# Minibinder design against a Clostridioides difficile response regulator

The target was a two-component response regulator from Clostridioides difficile, possibly a single domain of it.

Target sequence: MERNFITVQIGTNLCKINTKDILYFKSELRKLTVVTFDKTLEYYGKLNDMETVLPSNFIRTHQRYIVNLNHVDSITQTYAKVQNEKIPISRKKYQEVVGKFTRYMLES

Starting binder: QSKLLQARLQMLALLAQMSEDLRQQALAFLRRFWRRNRDRMSEETRFAIVGRLVQFFEENKGKSPEEIEALGEKEMEREERRAQ

Folding the sequences together gives this model.
Amino acid sequence: MERNFITVQIGTNLCKINTKDILYFKSELRKLTVVTFDKTLEYYGKLNDMETVLPSNFIRTHQRYIVNLNHVDSITQTYAKVQNEKIPISRKKYQEVVGKFTRYMLES
Amino acid sequence: QSKLLQARLQMLALLAQMSEDLRQQALAFLRRFWRRNRDRMSEETRFAIVGRLVQFFEENKGKSPEEIEALGEKEMEREERRAQ
Repeated sequence: MERNFITVQIGTNLCKINTKDILYFKSELRKLTVVTFDKTLEYYGKLNDMETVLPSNFIRTHQRYIVNLNHVDSITQTYAKVQNEKIPISRKKYQEVVGKFTRYMLES
Repeated sequence: QSKLLQARLQMLALLAQMSEDLRQQALAFLRRFWRRNRDRMSEETRFAIVGRLVQFFEENKGKSPEEIEALGEKEMEREERRAQ
């Protein structure tokens, strides 16, 4: 069963985030940034841990990024475009990401 | 391997450059092709045909939606016959 939300701890607060609202995750040092339509939130965590709990429409494009394929407008050899953001795709991930995006688009 | 990746990227770029109306018409055709042929040919062959169908839509973008629909159906059937 695919998850409808994730829960993240921000300071002393537990925050629920609807996965449909998530555009992408970015890691920096020991923190993750989750970017949604409405806001940007930071919390301590690892992208590897997020990969195990996120729905199948999320894909690891880069060592420092996970992107929600539902919100990808286009893909090039070097990035996935999400709204006005260019999310990098590492060279070793190109074939996997392009293939998954293409299947996702055709199976929708 | 790298040629297959480049072909997929080029197909995606063409779709992204289409007008919204043409892109939606093309996607509807591509999704119908994909579903109809899932068990009739390999995924690799289906991707190759999809790439050619996207080029077909781009080449015919100046025609009316009705002409594109009719020509697209004939083109899809031709590709399916060649693959069988």

All structures and binding changes described here were predicted by a computational model, and none was measured.

1. Leu5→Phe + Met11→Leu changed the binder's first helix, where Leu5 lay against target Tyr94 and Val98, and Met11 grazed target Thr102. The variant gave a predicted gain and became the current lead. Phe5 also reached target Gln95, Leu11 settled against Thr102, and binder Arg8 formed a hydrogen bond to that threonine, although binder Leu9 and Leu12 lost some contacts. The larger ring may have covered the target helix better, but neither substitution was tested alone.

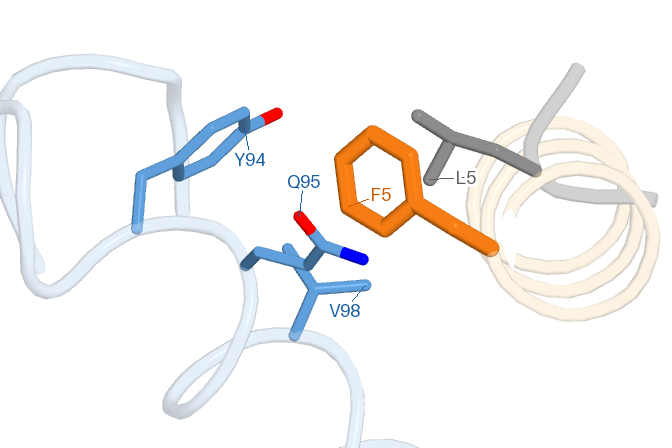
Leu5→Phe beside target Tyr94, Gln95 and Val98, with the old binder overlaid on the new pose (old side chain gray, new one orange, target residues blue). The close-ups each come from a single predicted structure, whose polar contacts are dashed; the text follows the consensus of the predictions, so the two can differ.

2. Arg8→Lys + Phe47→Glu replaced the arginine that met target Val98, Gly99 and Thr102, and a third-helix ring resting on target Thr102 and Leu106. A large predicted loss followed. The binder could not be placed reliably, so its new contacts were unknown. Putting a carboxylate beside the nonpolar Leu106 was one plausible cost.

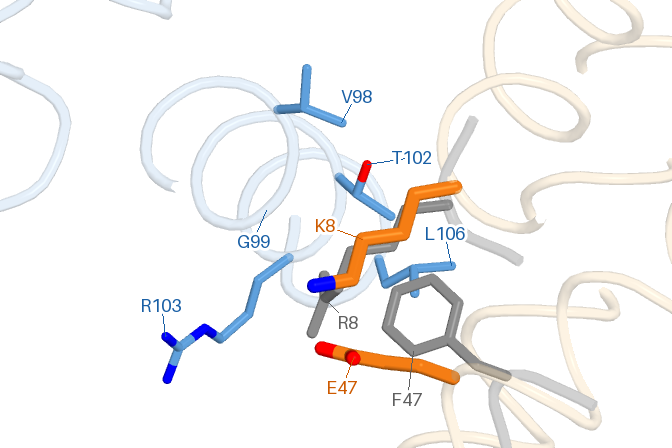
Arg8→Lys + Phe47→Glu with target Val98, Gly99, Thr102, Arg103 and Leu106.

3. Arg8→Phe + Arg31→Leu removed two hydrogen-bonding side chains. Arg8 had bonded to target Thr102, while Arg31, in the second helix, had bonded to the backbone of target Met105 and touched Leu106 and Ser108. The predicted loss was large, with no dependable pose. Neither nonpolar replacement could supply those bonds, which may have contributed.

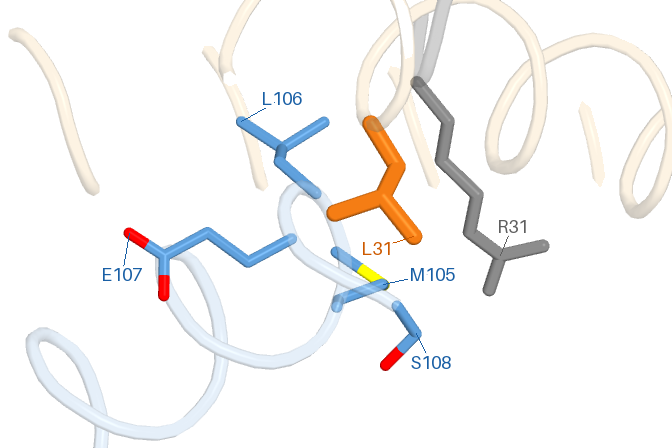
Arg31→Leu overlaid on the earlier pose, near target Met105, Leu106, Glu107 and Ser108.

4. Leu9→Phe + Arg38→Gln + Glu43→Ala altered a first-helix contact with target Val98, a loop residue with no lasting target contact, and a third-helix salt bridge to target Arg103. The model predicted a large loss and left the binding arrangement unresolved. Removal of the charge pair or crowding by the new ring could have been responsible.

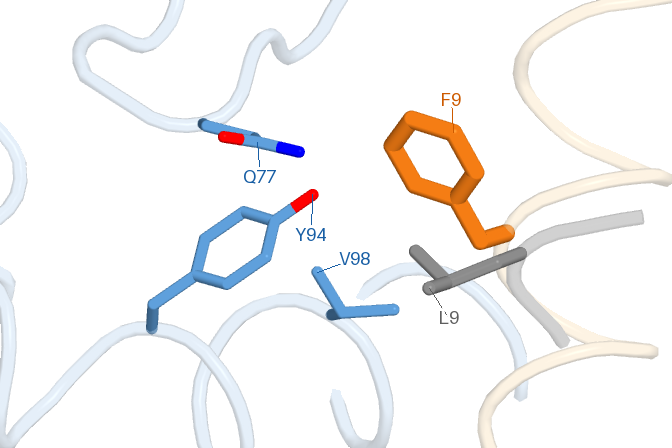
Leu9→Phe with target Gln77, Tyr94 and Val98.

5. Leu11→Met + Glu20→Pro restored methionine where leucine had touched target Thr102, and changed a second-helix residue outside the interface. This brought a predicted gain, and both substitutions passed into the current lead. Met11 spanned target Thr102, Met105 and Leu106, while binder Arg8 lost its hydrogen bond. The longer, flexible chain probably suited this mostly nonpolar patch, though Pro20, also without target contacts, may have acted through the fold.

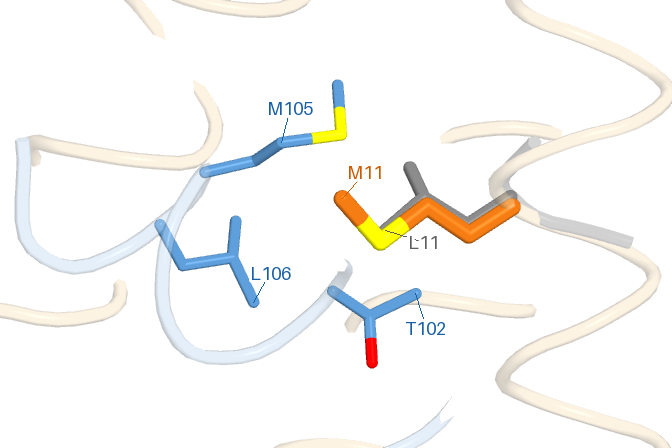
Leu11→Met with target Thr102, Met105 and Leu106.

6. Leu9→Val + Met11→Ser + Leu30→Trp shortened the side chains on target Val98 and on the Thr102, Met105 and Leu106 patch, and enlarged a second-helix residue that brushed Leu106. The result was a large predicted loss. No trustworthy complex emerged, but reduced nonpolar coverage and the bulk of tryptophan were both possible causes.

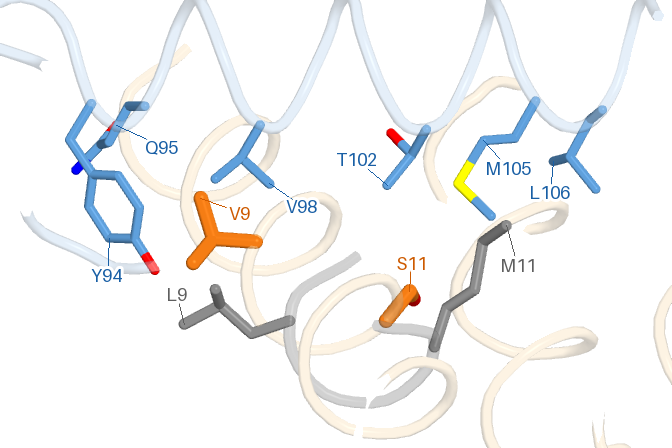
Leu9→Val + Met11→Ser overlaid on the earlier pose, near target Val98, Thr102, Met105 and Leu106.

7. Phe5→Leu + Gln25→Asn took the ring off target Tyr94, Gln95 and Val98 and shortened a noncontacting second-helix residue. The variant showed a predicted loss. Leu5 no longer reached Tyr94, binder Met11 left target Met105, and binder Phe47 left target Arg103, although binder Arg8 gained hydrogen bonds. Together with variant 1, this suggested that phenylalanine suited the neighboring tyrosine better than leucine did.

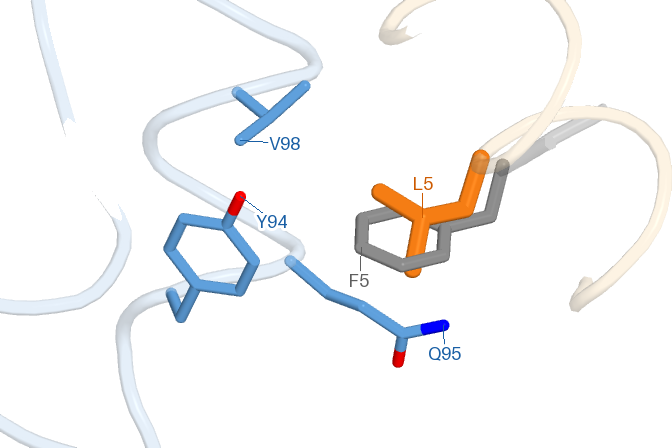
Phe5→Leu with target Tyr94, Gln95 and Val98.

8. Leu30→Tyr + Arg31→Ala + Phe47→His changed residues around target Leu106. Leu30 touched it lightly, Arg31 also bonded to the target Met105 backbone, and Phe47 also met target Thr102 and Arg103. A large loss was predicted, and the binder's placement was uncertain. Alanine could not keep the side-chain hydrogen bond, and the more polar rings may have suited Leu106 poorly.

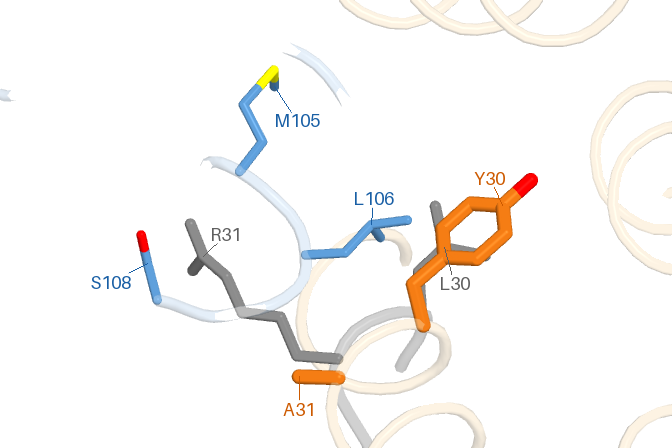
Leu30→Tyr + Arg31→Ala overlaid on the earlier pose, near target Met105, Leu106 and Ser108.

9. Arg8→Gln + Ala28→Ser + Phe57→Met replaced an arginine that lay along target Val98, Gly99 and Thr102, close to target Arg103, and noncontacting residues in the second and third helices. A predicted gain made this variant the current lead. Gln8 touched only Thr102, and Ser28 and Met57 stayed off the target. Relief of repulsion from Arg103 was a reasonable explanation, though the three effects were not separated.

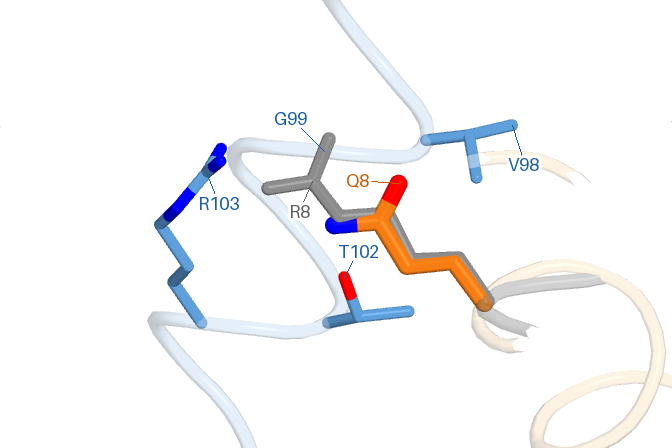
Arg8→Gln with target Val98, Gly99, Thr102 and Arg103.

10. Phe5→Leu + Leu12→Val + Arg31→Ile altered the ring beside target Tyr94, a first-helix leucine seated among target Ile75, Val98, Phe101 and Thr102, and the arginine bonded to target Met105. The variant suffered a large predicted loss and adopted a different pose. Leu5 came off the target, Val12 only skimmed Thr102, and Ile31 met target Asp73, Ser74, Ile75 and Phe101. Shrinking several anchors together probably undermined the earlier arrangement.

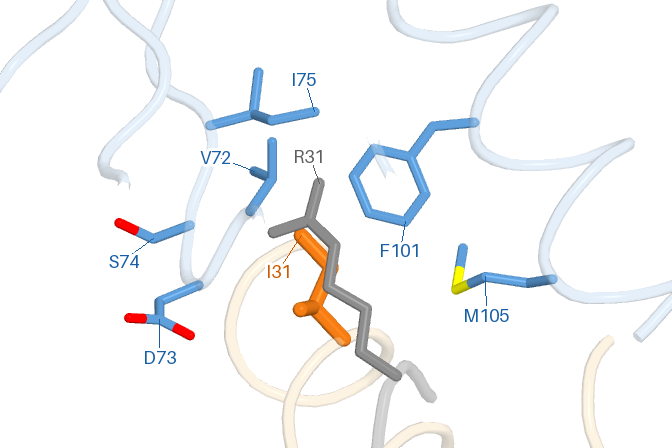
Arg31→Ile near target Asp73, Ser74, Ile75 and Phe101, with the old binder overlaid on the new pose.

11. Gln8→Val + Met11→Ile replaced two neighbors of target Thr102, of which Met11 also reached target Met105 and Leu106. This produced a large predicted loss. Val8 added target Val98, but Ile11 kept only a faint contact with Thr102, and other contacts were both gained and lost. Isoleucine's shorter reach may have mattered, as may the modest helix-forming tendency of both beta-branched residues.

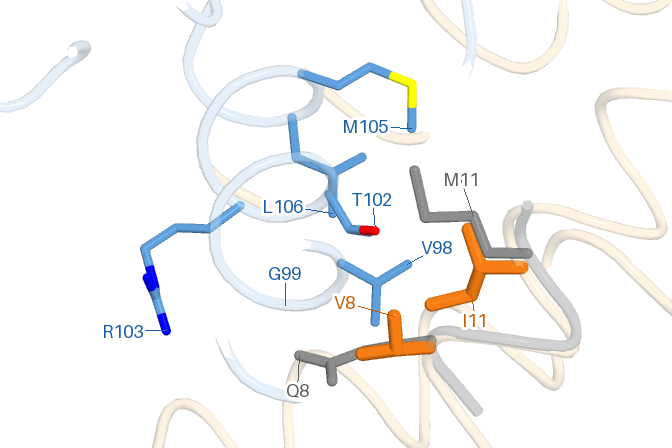
Gln8→Val + Met11→Ile with target Val98, Thr102, Met105 and Leu106.

12. Leu9→Arg + Leu27→Phe changed one leucine resting on target Tyr94 and Val98 and another, in the second helix, on target Met105. The outcome was a predicted loss. Arg9 hardly reached Tyr94 or Val98, and although Phe27 stayed on Met105, binder Met11 lost that contact. A charged side chain was probably a poor match for the nonpolar surface at Val98.

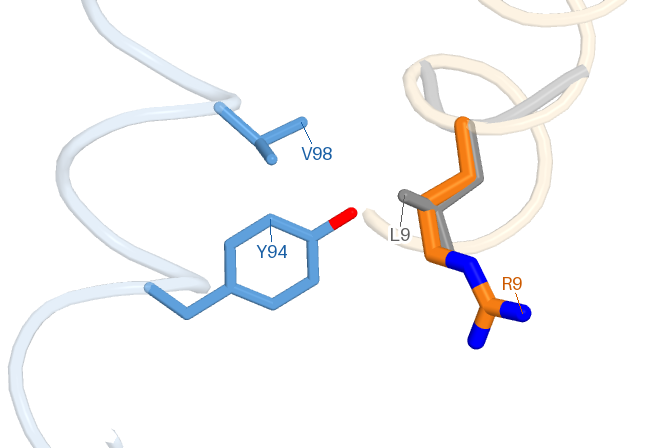
Leu9→Arg with target Tyr94 and Val98.

13. Gln1→Asn + Leu15→Pro + Glu43→Phe affected light contacts with target Gln95 and Met105, respectively, and the salt bridge to target Arg103. There was a large predicted loss, with no well-defined complex. Proline may have disrupted the first helix, and phenylalanine could not replace the charge pair.

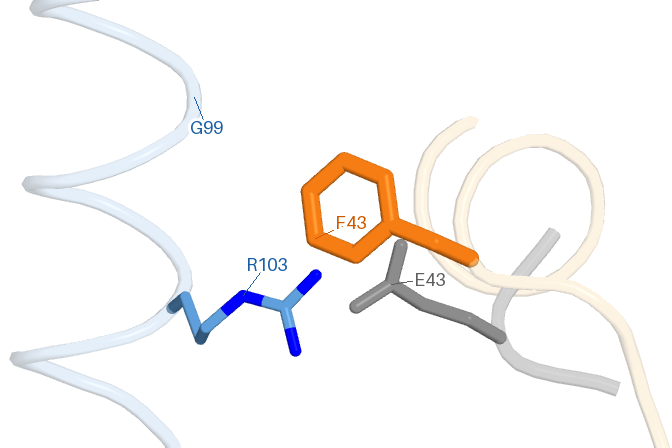
Glu43→Phe with target Gly99 and Arg103.

14. Met11→Glu + Arg35→Asn + Glu43→Trp replaced the methionine on target Thr102, Met105 and Leu106, a second-helix arginine grazing target Ser108, and the partner of target Arg103. The predicted loss was large. The pose shifted, none of the new residues held a contact, and binder Phe5 left its patch. Charge at a nonpolar site and the missing salt bridge were both likely contributors.

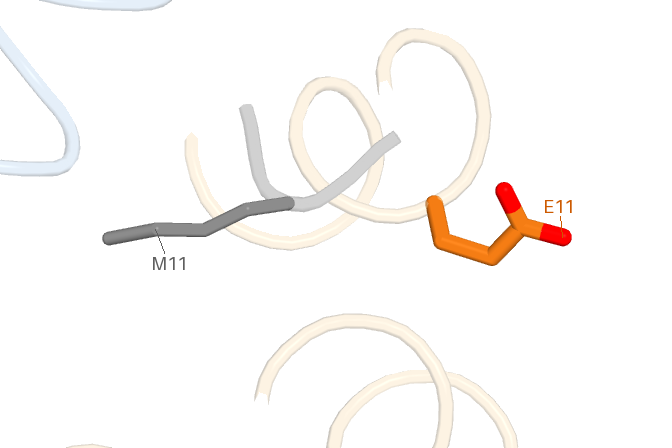
Met11→Glu, with the old binder overlaid on the new pose and no target residue within drawing range.

15. Phe5→Tyr + Met11→Phe + Glu43→Arg changed the ring on target Tyr94, Gln95 and Val98, the methionine reaching target Met105, and the acid paired with target Arg103. The combination gave a large predicted loss. Tyr5 kept the same neighbors, Phe11 missed Met105, and binder Leu12 lost target Ile75 and Thr102. Arg43 sat against Arg103, presumably turning attraction into repulsion.

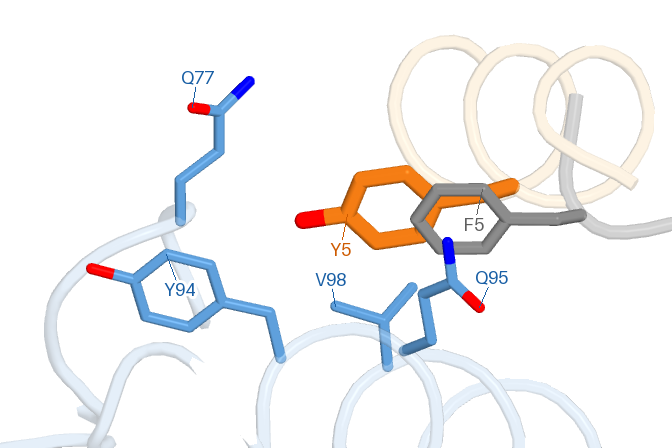
Phe5→Tyr with target Gln77, Tyr94, Gln95 and Val98.

16. Gln8→Leu + Leu15→Met + Leu27→Phe replaced the glutamine on target Thr102 and two leucines at target Met105, which Leu15 only brushed. A large loss was predicted. Without a reliable pose, there were no new contacts to explain it.

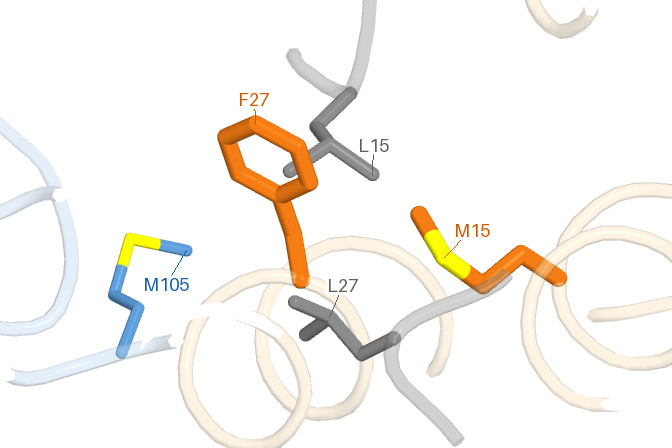
Leu15→Met + Leu27→Phe overlaid on the earlier pose, near target Met105.

Variant 9 was the best design overall, with a confidently modelled interface and a large predicted gain over the start. It carried Leu5→Phe + Arg8→Gln + Glu20→Pro + Ala28→Ser + Phe57→Met.

Final binder: QSKLFQAQLQMLALLAQMSPDLRQQALSFLRRFWRRNRDRMSEETRFAIVGRLVQFMEENKGKSPEEIEALGEKEMEREERRAQ

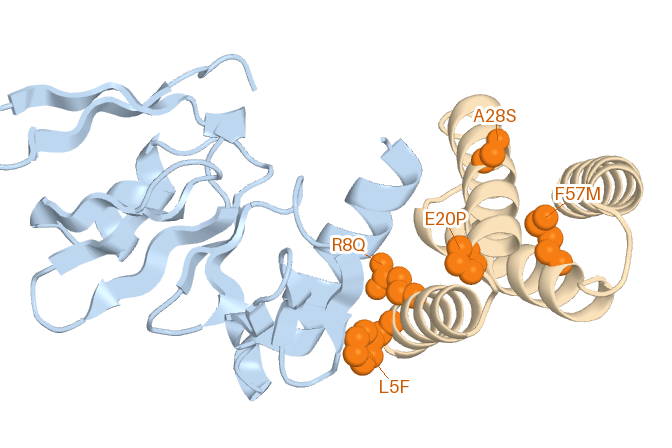
The final complex, with the target pale blue, the binder pale orange and side chains that differ from the start as orange spheres.

The predictions favored broad nonpolar coverage of the target helix from Tyr94 to Leu106. On the binder's first helix, that meant phenylalanine at position 5 beside target Tyr94, leucines at 9 and 12 around target Val98, and a flexible methionine at 11 reaching target Met105 and Leu106. Binder Leu27 also covered Met105, while binder Leu30, Trp34 and Phe47 surrounded Leu106. The favored polar residues were glutamate at 43 for target Arg103, arginine at 31 for the target Met105 backbone, and neutral glutamine at 8.

Because substitutions always came in groups, each preference remained an inference. On that basis, the predictions argued against charge at binder positions 9, 11 and 47, positive charge near target Arg103, shorter side chains at 5, 11 and 12, proline within the first helix, and removal of binder Arg31 or Glu43.